An exposed sheet of hydrophobic side chains poses a double problem: a binder must cover the nonpolar surface closely while satisfying the polar and charged groups around it. Here that surface belongs to a putative amidohydrolase (omega amidase) from Bacillota, possibly one domain of it, and the binder is a nanobody. All structures and binding outcomes below are computed predictions, with no measurements behind them.

Target sequence: MDKIKVAAVQMPTVADKMENVRAVKDYLDKLKDYKPDFVVLPEMFCCPYQTSNFPVYAEKDGGPVWTQLSEYARQYGIYLIGGSVPEKDDQGSVYNTSYIFDRQGKQTGKHRKVHLFDIDIIGGQNF

Starting nanobody: QVQLVETGGGLVQAGGSLRLSCAASGNDSIILFRGWYRQAPGKQRELVAAILLFDELKYADSVQGRFTISRDNAKNAVYLQMNSLTPEDTAVYFCNAFDLGISGSFRLLQYWGQGTQVTVSS

Predicted structure:
Amino acid sequence: MDKIKVAAVQMPTVADKMENVRAVKDYLDKLKDYKPDFVVLPEMFCCPYQTSNFPVYAEKDGGPVWTQLSEYARQYGIYLIGGSVPEKDDQGSVYNTSYIFDRQGKQTGKHRKVHLFDIDIIGGQNF
Amino acid sequence: QVQLVETGGGLVQAGGSLRLSCAASGNDSIILFRGWYRQAPGKQRELVAAILLFDELKYADSVQGRFTISRDNAKNAVYLQMNSLTPEDTAVYFCNAFDLGISGSFRLLQYWGQGTQVTVSS
Repeated sequence: MDKIKVAAVQMPTVADKMENVRAVKDYLDKLKDYKPDFVVLPEMFCCPYQTSNFPVYAEKDGGPVWTQLSEYARQYGIYLIGGSVPEKDDQGSVYNTSYIFDRQGKQTGKHRKVHLFDIDIIGGQNF
Repeated sequence: QVQLVETGGGLVQAGGSLRLSCAASGNDSIILFRGWYRQAPGKQRELVAAILLFDELKYADSVQGRFTISRDNAKNAVYLQMNSLTPEDTAVYFCNAFDLGISGSFRLLQYWGQGTQVTVSS
């Protein structure tokens, strides 16, 4: 193999989180003949980009979105840079988080933006 | 921002060895791969060797078995050990970094060193 191939996906985001995640498969199918080494998804690809949505869409590490991205990386044999997704921790804080998976679907990296949001949790409740 | 500095090039007899070094500085991005490319006169720049995530190694067919890429995370450095050199290995060798930038929007970033000349005499 004499090249390292990188494909960046641009996709619209709809309200249904898992519909956005399923749409990734369609892009990966279109990329099969290109045989990329790396596929890069957009920032907040699974969540309409409004601050009020982030707590609602947020998942703990290892949740459904993480799991499906892991499985895509394995199924297509790619390094998948999962763009970013809203993530919540055990304390209820919400992060803009990028997960990176290897060709076997194993997480190789996790990166949170340093300064996610200066917002109060609306309603004042823990998540 | 990443800056890359290559060292270790030079003139060597056929059958000889050289070790190239690439030191990286600056680090506010996620490393996707580090690698070595080369460009001989009148030719396109081509991949020589790369280290991808989880230390997956790639080598050009022409260097397989003769060249070894490695890294030293403590020094933020990548190395290319070149053995059994032939005149066909004569080229400018470039260190390459491919990263995911995380400051502001996520974006793909590619950096190149200035290159180091390797000349293999017959």

Numbering runs sequentially along each chain, without an antibody scheme, and residues belong to the binder unless marked as the target's. The target's strands present V6, F38, V40, Y79, I81 and I100, while its loops supply I4 and charged residues such as D37, E43, R103 and K113. All three binder CDR loops reach this site. Each variant is compared with the working design, the best so far.

## Threonine at 105

What does S105T do in CDR3? It leaves the ranking about level. Serine and threonine both only graze target E43 and K113, so the added methyl group seems to have little to do. S105 stays.

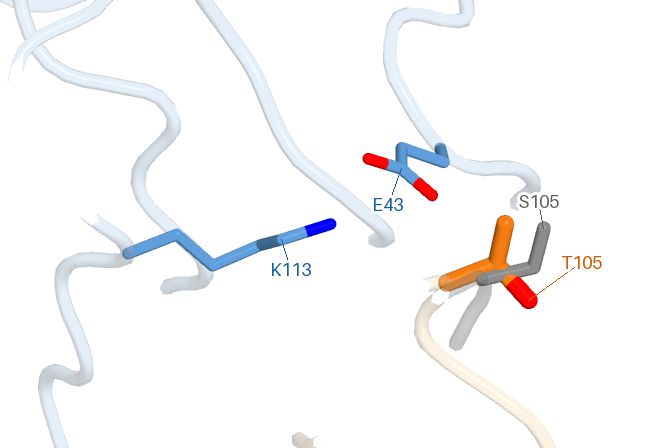
S105T beside target E43 and K113, with the old side chain gray, the new one orange and target residues blue. Throughout, dashed lines are the polar contacts of just the one model drawn; a bond that most other predictions lack is treated as absent in the text.

## Methionine at 53

How does L53M in CDR2 fare? It ranks far higher and becomes the working design. Methionine keeps leucine's packing against target F38 and Y79 and the backbone hydrogen bond to that tyrosine, and also reaches target I100. Its longer, flexible chain probably fits the hydrophobic sheet more fully.

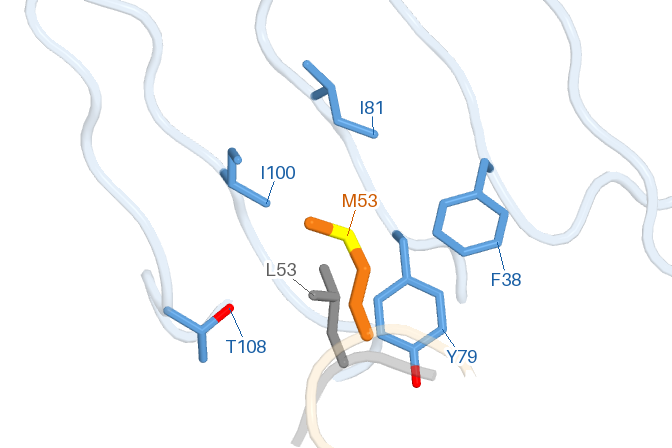
L53M among target F38, Y79, I81, I100 and T108.

## Tryptophan at 58

What follows from K58W in CDR2? The variant is a far poorer predicted binder and is dropped. Lysine forms a salt bridge with target D37 and a hydrogen bond to the backbone of target K3. Tryptophan trades these for packing against target M1 and D2, apparently a poor exchange.

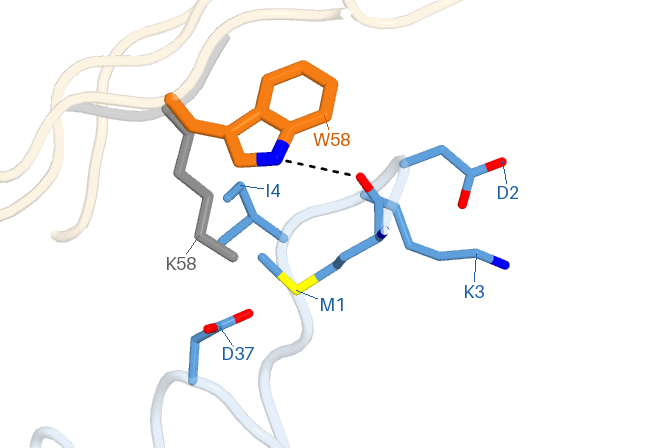
K58W with target M1, D2, K3, I4 and D37.

## Glutamine at 54

Does F54Q in CDR2 change the ranking? Yes, it ranks higher and is carried forward. Both side chains rest against target T108, so the contacts do not explain the gain. A polar group may simply suit this edge of the site better than an aromatic ring.

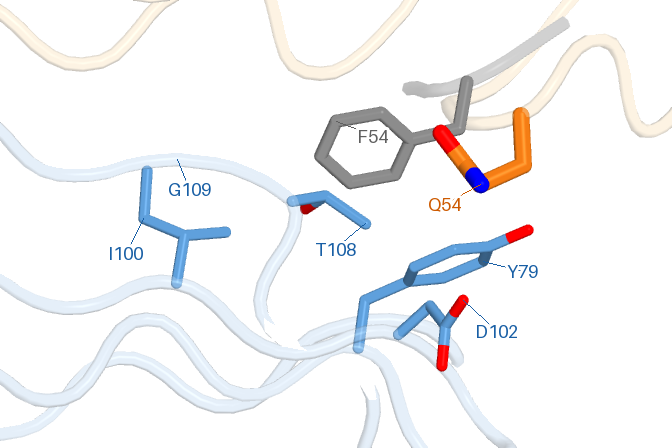
F54Q near target Y79, I100, D102, T108 and G109.

## Leucine at 102

Where does I102L in CDR3 place? It ranks about the same, so I102 remains. Either isomer lies against target H111, which suggests that this contact is indifferent to where the chain branches.

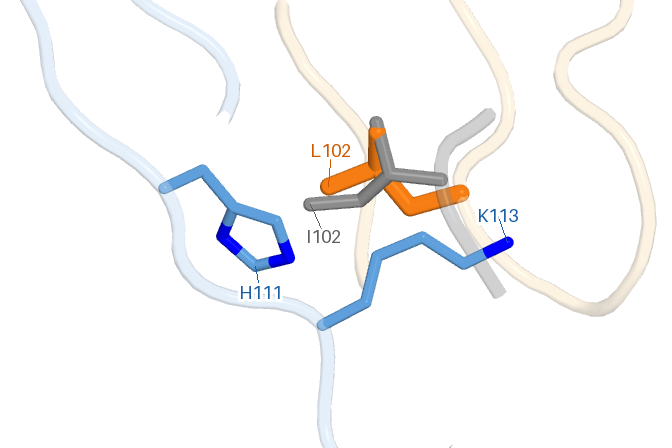
I102L beside target H111 and K113.

## Positions 33, 50 and 56

What happens with F33L/A50V/E56Q, spanning CDR1 and CDR2? It underperforms badly in silico and is set aside. L33 keeps target I4 but loses target F38, and V50 only brushes target I4, where alanine packs. Q56 hydrogen-bonds to target Y79 and R103 but lacks glutamate's salt bridge to the arginine. Any of these losses could contribute.

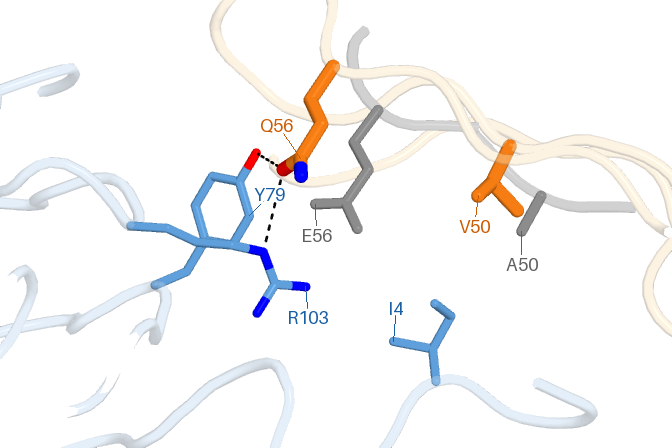
E56Q and A50V with target I4, Y79 and R103.

## Valine at 52

How does L52V in CDR2 compare? It ranks far lower, and leucine stays. Leucine spans target I4 and F38, whereas valine meets target F38 and Y79. Neighboring M53 also loses its backbone hydrogen bond to target Y79, suggesting that the shorter, beta-branched residue changes how the loop sits.

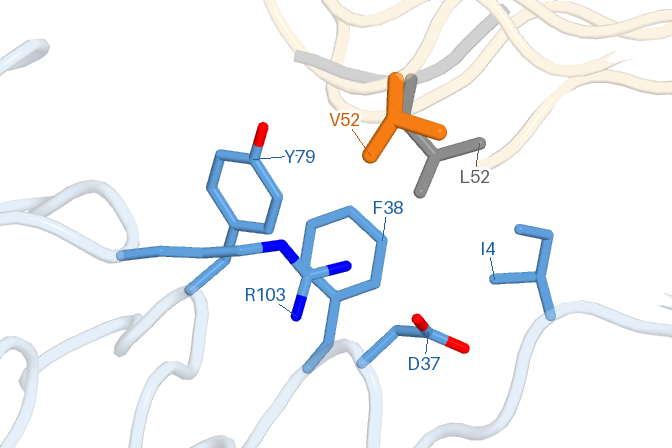
L52V among target I4, D37, F38, Y79 and R103.

## Tyrosine at 56

What is the effect of E56Y? The result is a far poorer predicted binder, which is discarded. Glutamate, although near the like charge of target D37, hydrogen-bonds to target Y79 and pairs with target R103. Tyrosine merely skims target Y79, and the M53 backbone hydrogen bond disappears. Losing these polar links is the likely cost.

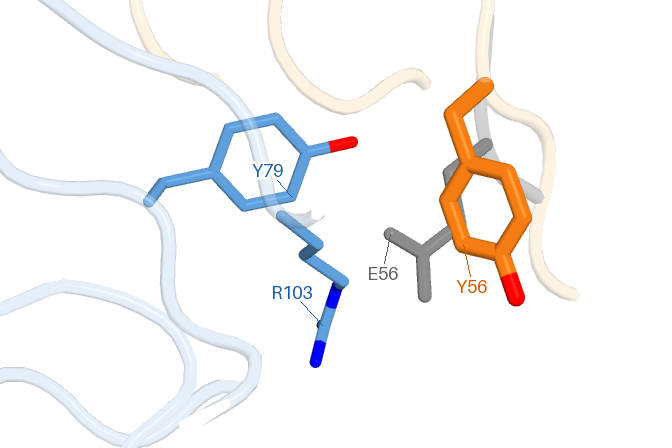
E56Y beside target Y79 and R103.

## Aspartate at 56

And what of E56D? It ranks lower, so E56 is retained. Aspartate preserves both the hydrogen bond to target Y79 and the salt bridge to target R103, leaving the drop without an obvious explanation. The shorter chain may make those bonds with less favorable geometry.

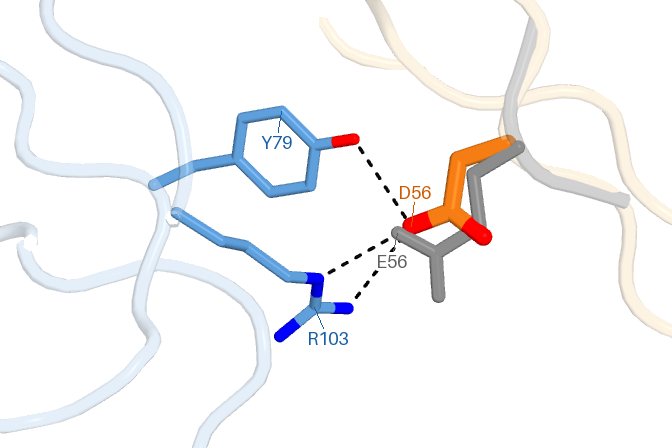
E56D beside target Y79 and R103.

## Phenylalanine at 56

How does E56F perform? It underperforms by a wide margin in silico and is not kept. The ring hardly meets target Y79 and offers no charge to target R103, and M53 again loses its backbone hydrogen bond. This position appears to favor an acid with glutamate's reach.

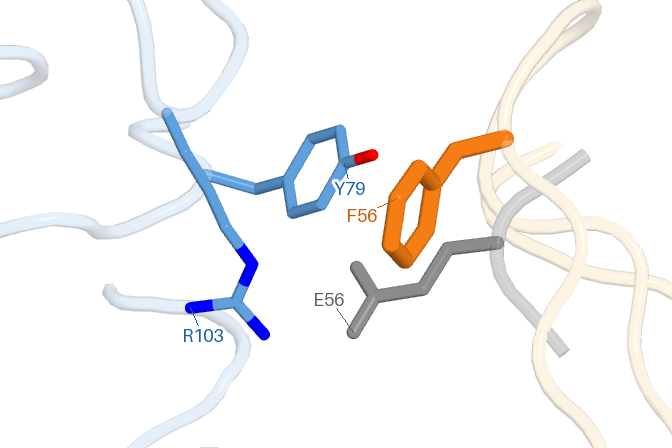
E56F beside target Y79 and R103.

## Positions 50, 59 and 105

What comes of A50P/Y59F/S105G, across CDR2 and CDR3? It ranks far lower and is dropped. In the working design, A50 sits against target I4, Y59 has no consistent partner, and S105 grazes target E43 and K113. The variant cannot be placed reliably, so its contacts are unknown. Proline or glycine could disturb the backbone, but neither is tested alone.

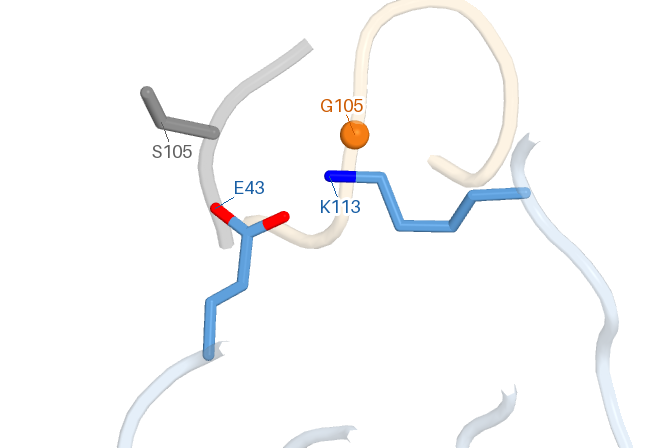
S105G near target E43 and K113, with the variant superimposed on the working design's pose.

## Positions 54, 58 and 105

Where does Q54A/K58R/S105P land? It outperforms the working design in silico and takes its place. A54 gives up target T108 and only brushes target Y79 and D102. R58 keeps the salt bridge to target D37 and hydrogen-bonds to the backbone of target K3, as lysine does in some other models. P105, like serine, scarcely reaches target E43 and K113, though it may stiffen CDR3.

Elsewhere, L32, M53 and L100 gain packing against target V6, I81 and V40, respectively. The credit belongs to the replacements as a group.

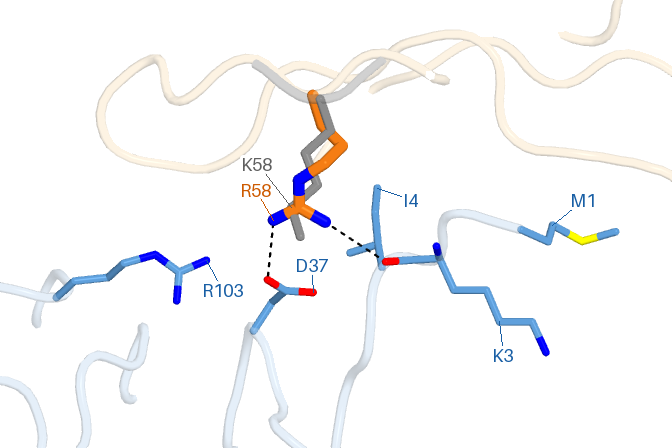
K58R with target M1, K3, I4, D37 and R103.

## Valine at 32

What does L32V do in CDR1? It gives a poorer predicted binder, so L32 stays. Valine still covers target F38 and I81 but loses target V6, and adjacent F33 loses target F38. Leucine's extra length seems useful for spanning the strands.

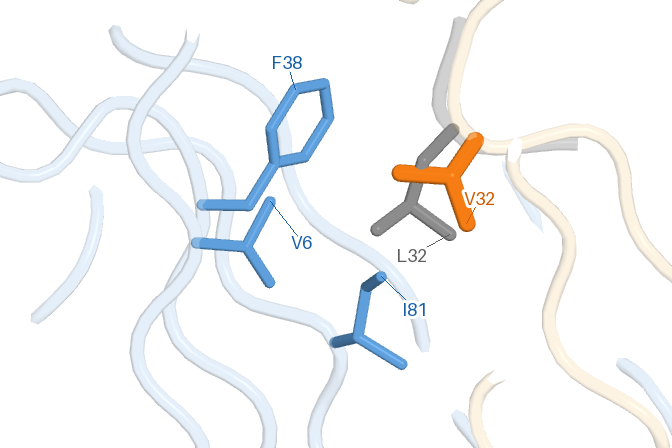
L32V among target V6, F38 and I81.

## Histidine, phenylalanine and methionine in CDR2

How does L52H/M53F/A54M fare? It ranks far lower and is set aside. L52 and M53 together cover target I4, D37, F38, Y79, I81 and I100, while A54 makes little contact. No dependable binding arrangement emerges for the variant. Added bulk and a polar histidine may spoil the fit, but their effects cannot be separated.

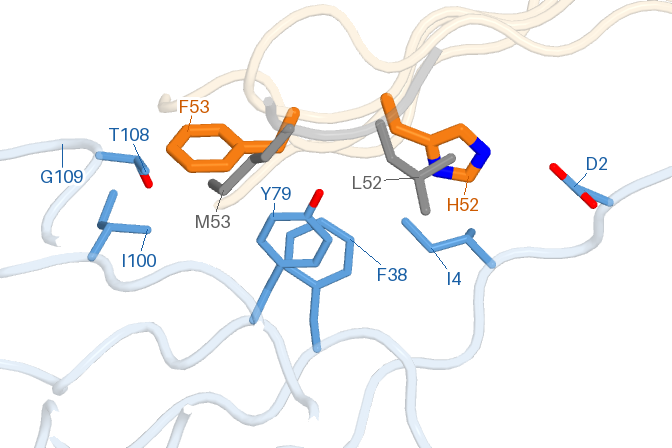
M53F and L52H with target residues including I4, F38, Y79 and I100.

## Positions 52, 100 and 104

What follows from L52R/L100I/G104K, in CDR2 and CDR3? It underperforms heavily in silico and is not adopted. Beforehand, L52 lies in a largely hydrophobic patch, L100 meets target V40, and the G104 backbone hydrogen-bonds to target K113. The variant's placement is uncertain. Burying arginine or bringing lysine near target K113 could each be costly.

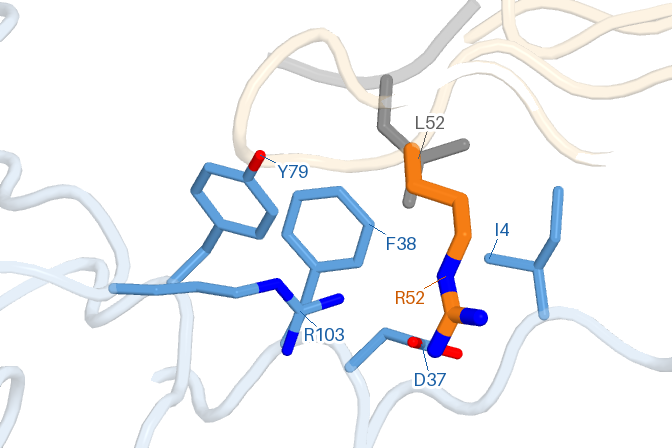
L52R near target I4, D37, F38, Y79 and R103, with the variant superimposed on the working design's pose.

## Positions 33, 100 and 105

How does F33Q/L100D/P105N, in CDR1 and CDR3, compare? It ranks lower, leaving the working design unchanged. Q33 holds target I4 but loses target F38. D100 leaves target V40 for target I100 and H111, hydrogen-bonding to the histidine, while N105 gains a hydrogen bond to target K113. L32 and M53 each exchange a packing partner. The new bonds may not repay the cost of taking polar groups out of water.

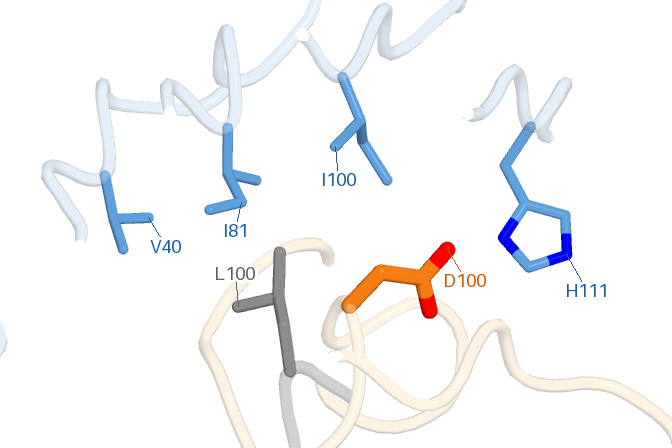
L100D among target V40, I81, I100 and H111.

## Lysine and leucines in CDR2

What happens with L52K/M53L/A54L? It is a far poorer predicted binder and is discarded. The models settle on no trustworthy arrangement, so new contacts cannot be assigned. Lysine puts a charge where L52 covers target I4 and F38, M53L undoes an earlier gain, and L54 enlarges a residue that makes little contact. Any of them may contribute.

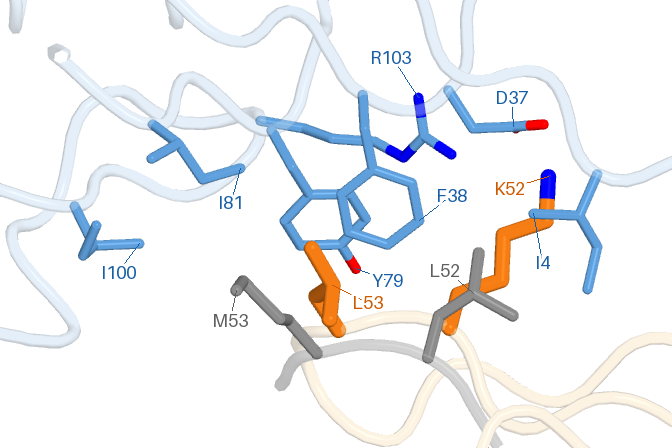
M53L and L52K near target I4, F38, Y79, I81 and I100, with the variant superimposed on the working design's pose.

## Positions 33, 54 and 58

Where does F33A/A54F/R58K place? It ranks far lower and is not kept. A33 loses target F38 and hardly reaches target I4. F54 gains packing against target D102 and T108, and K58 preserves arginine's bonds to target K3 and D37. Losing the F33 ring is a plausible cause, though the other replacements also reverse parts of earlier gains.

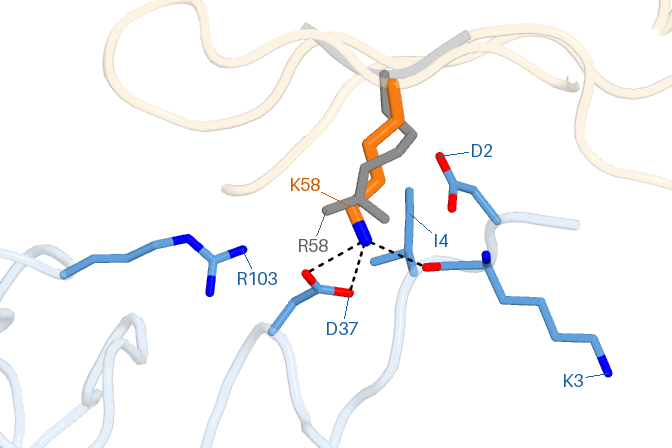
R58K with target D2, K3, I4, D37 and R103.

## What the predictions favor

The best design overall comes from the Q54A/K58R/S105P variant. It carries L53M/F54A/K58R/S105P relative to the start, ranks far higher than that design, and has a confidently predicted interface.

Final nanobody: QVQLVETGGGLVQAGGSLRLSCAASGNDSIILFRGWYRQAPGKQRELVAAILMADELRYADSVQGRFTISRDNAKNAVYLQMNSLTPEDTAVYFCNAFDLGISGPFRLLQYWGQGTQVTVSS

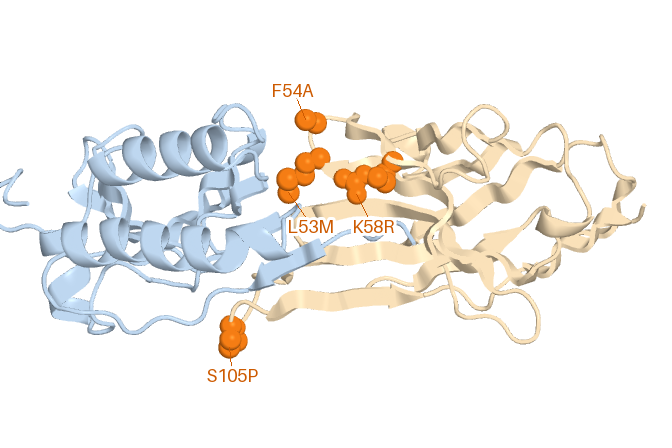
The final complex, with the target pale blue, the binder pale orange and side chains that differ from the start as orange spheres.

At the center, the predictions favor hydrophobic side chains with enough reach: L32, F33, L52 and M53 gather around target F38, with methionine extending to target I81 and I100. I30, F98, L100, I102 and F106 widen the covered surface, although only I102 is varied alone. The backbones of M53 and G104 add hydrogen bonds to target Y79 and K113, respectively.

At the rim, they favor matched charges: glutamate at 56 for target Y79 and R103, and arginine or lysine at 58 for target D37. Position 54 does well with glutamine or, in combination, alanine, and position 105 accepts serine, threonine or, in combination, proline.

The predictions argue against shortening 32 or 52 to valine and against aromatic rings at 56 or 58. Less certainly, because the evidence comes from combined replacements, they also disfavor removing the ring at 33 and placing polar or charged side chains at 52 or 100.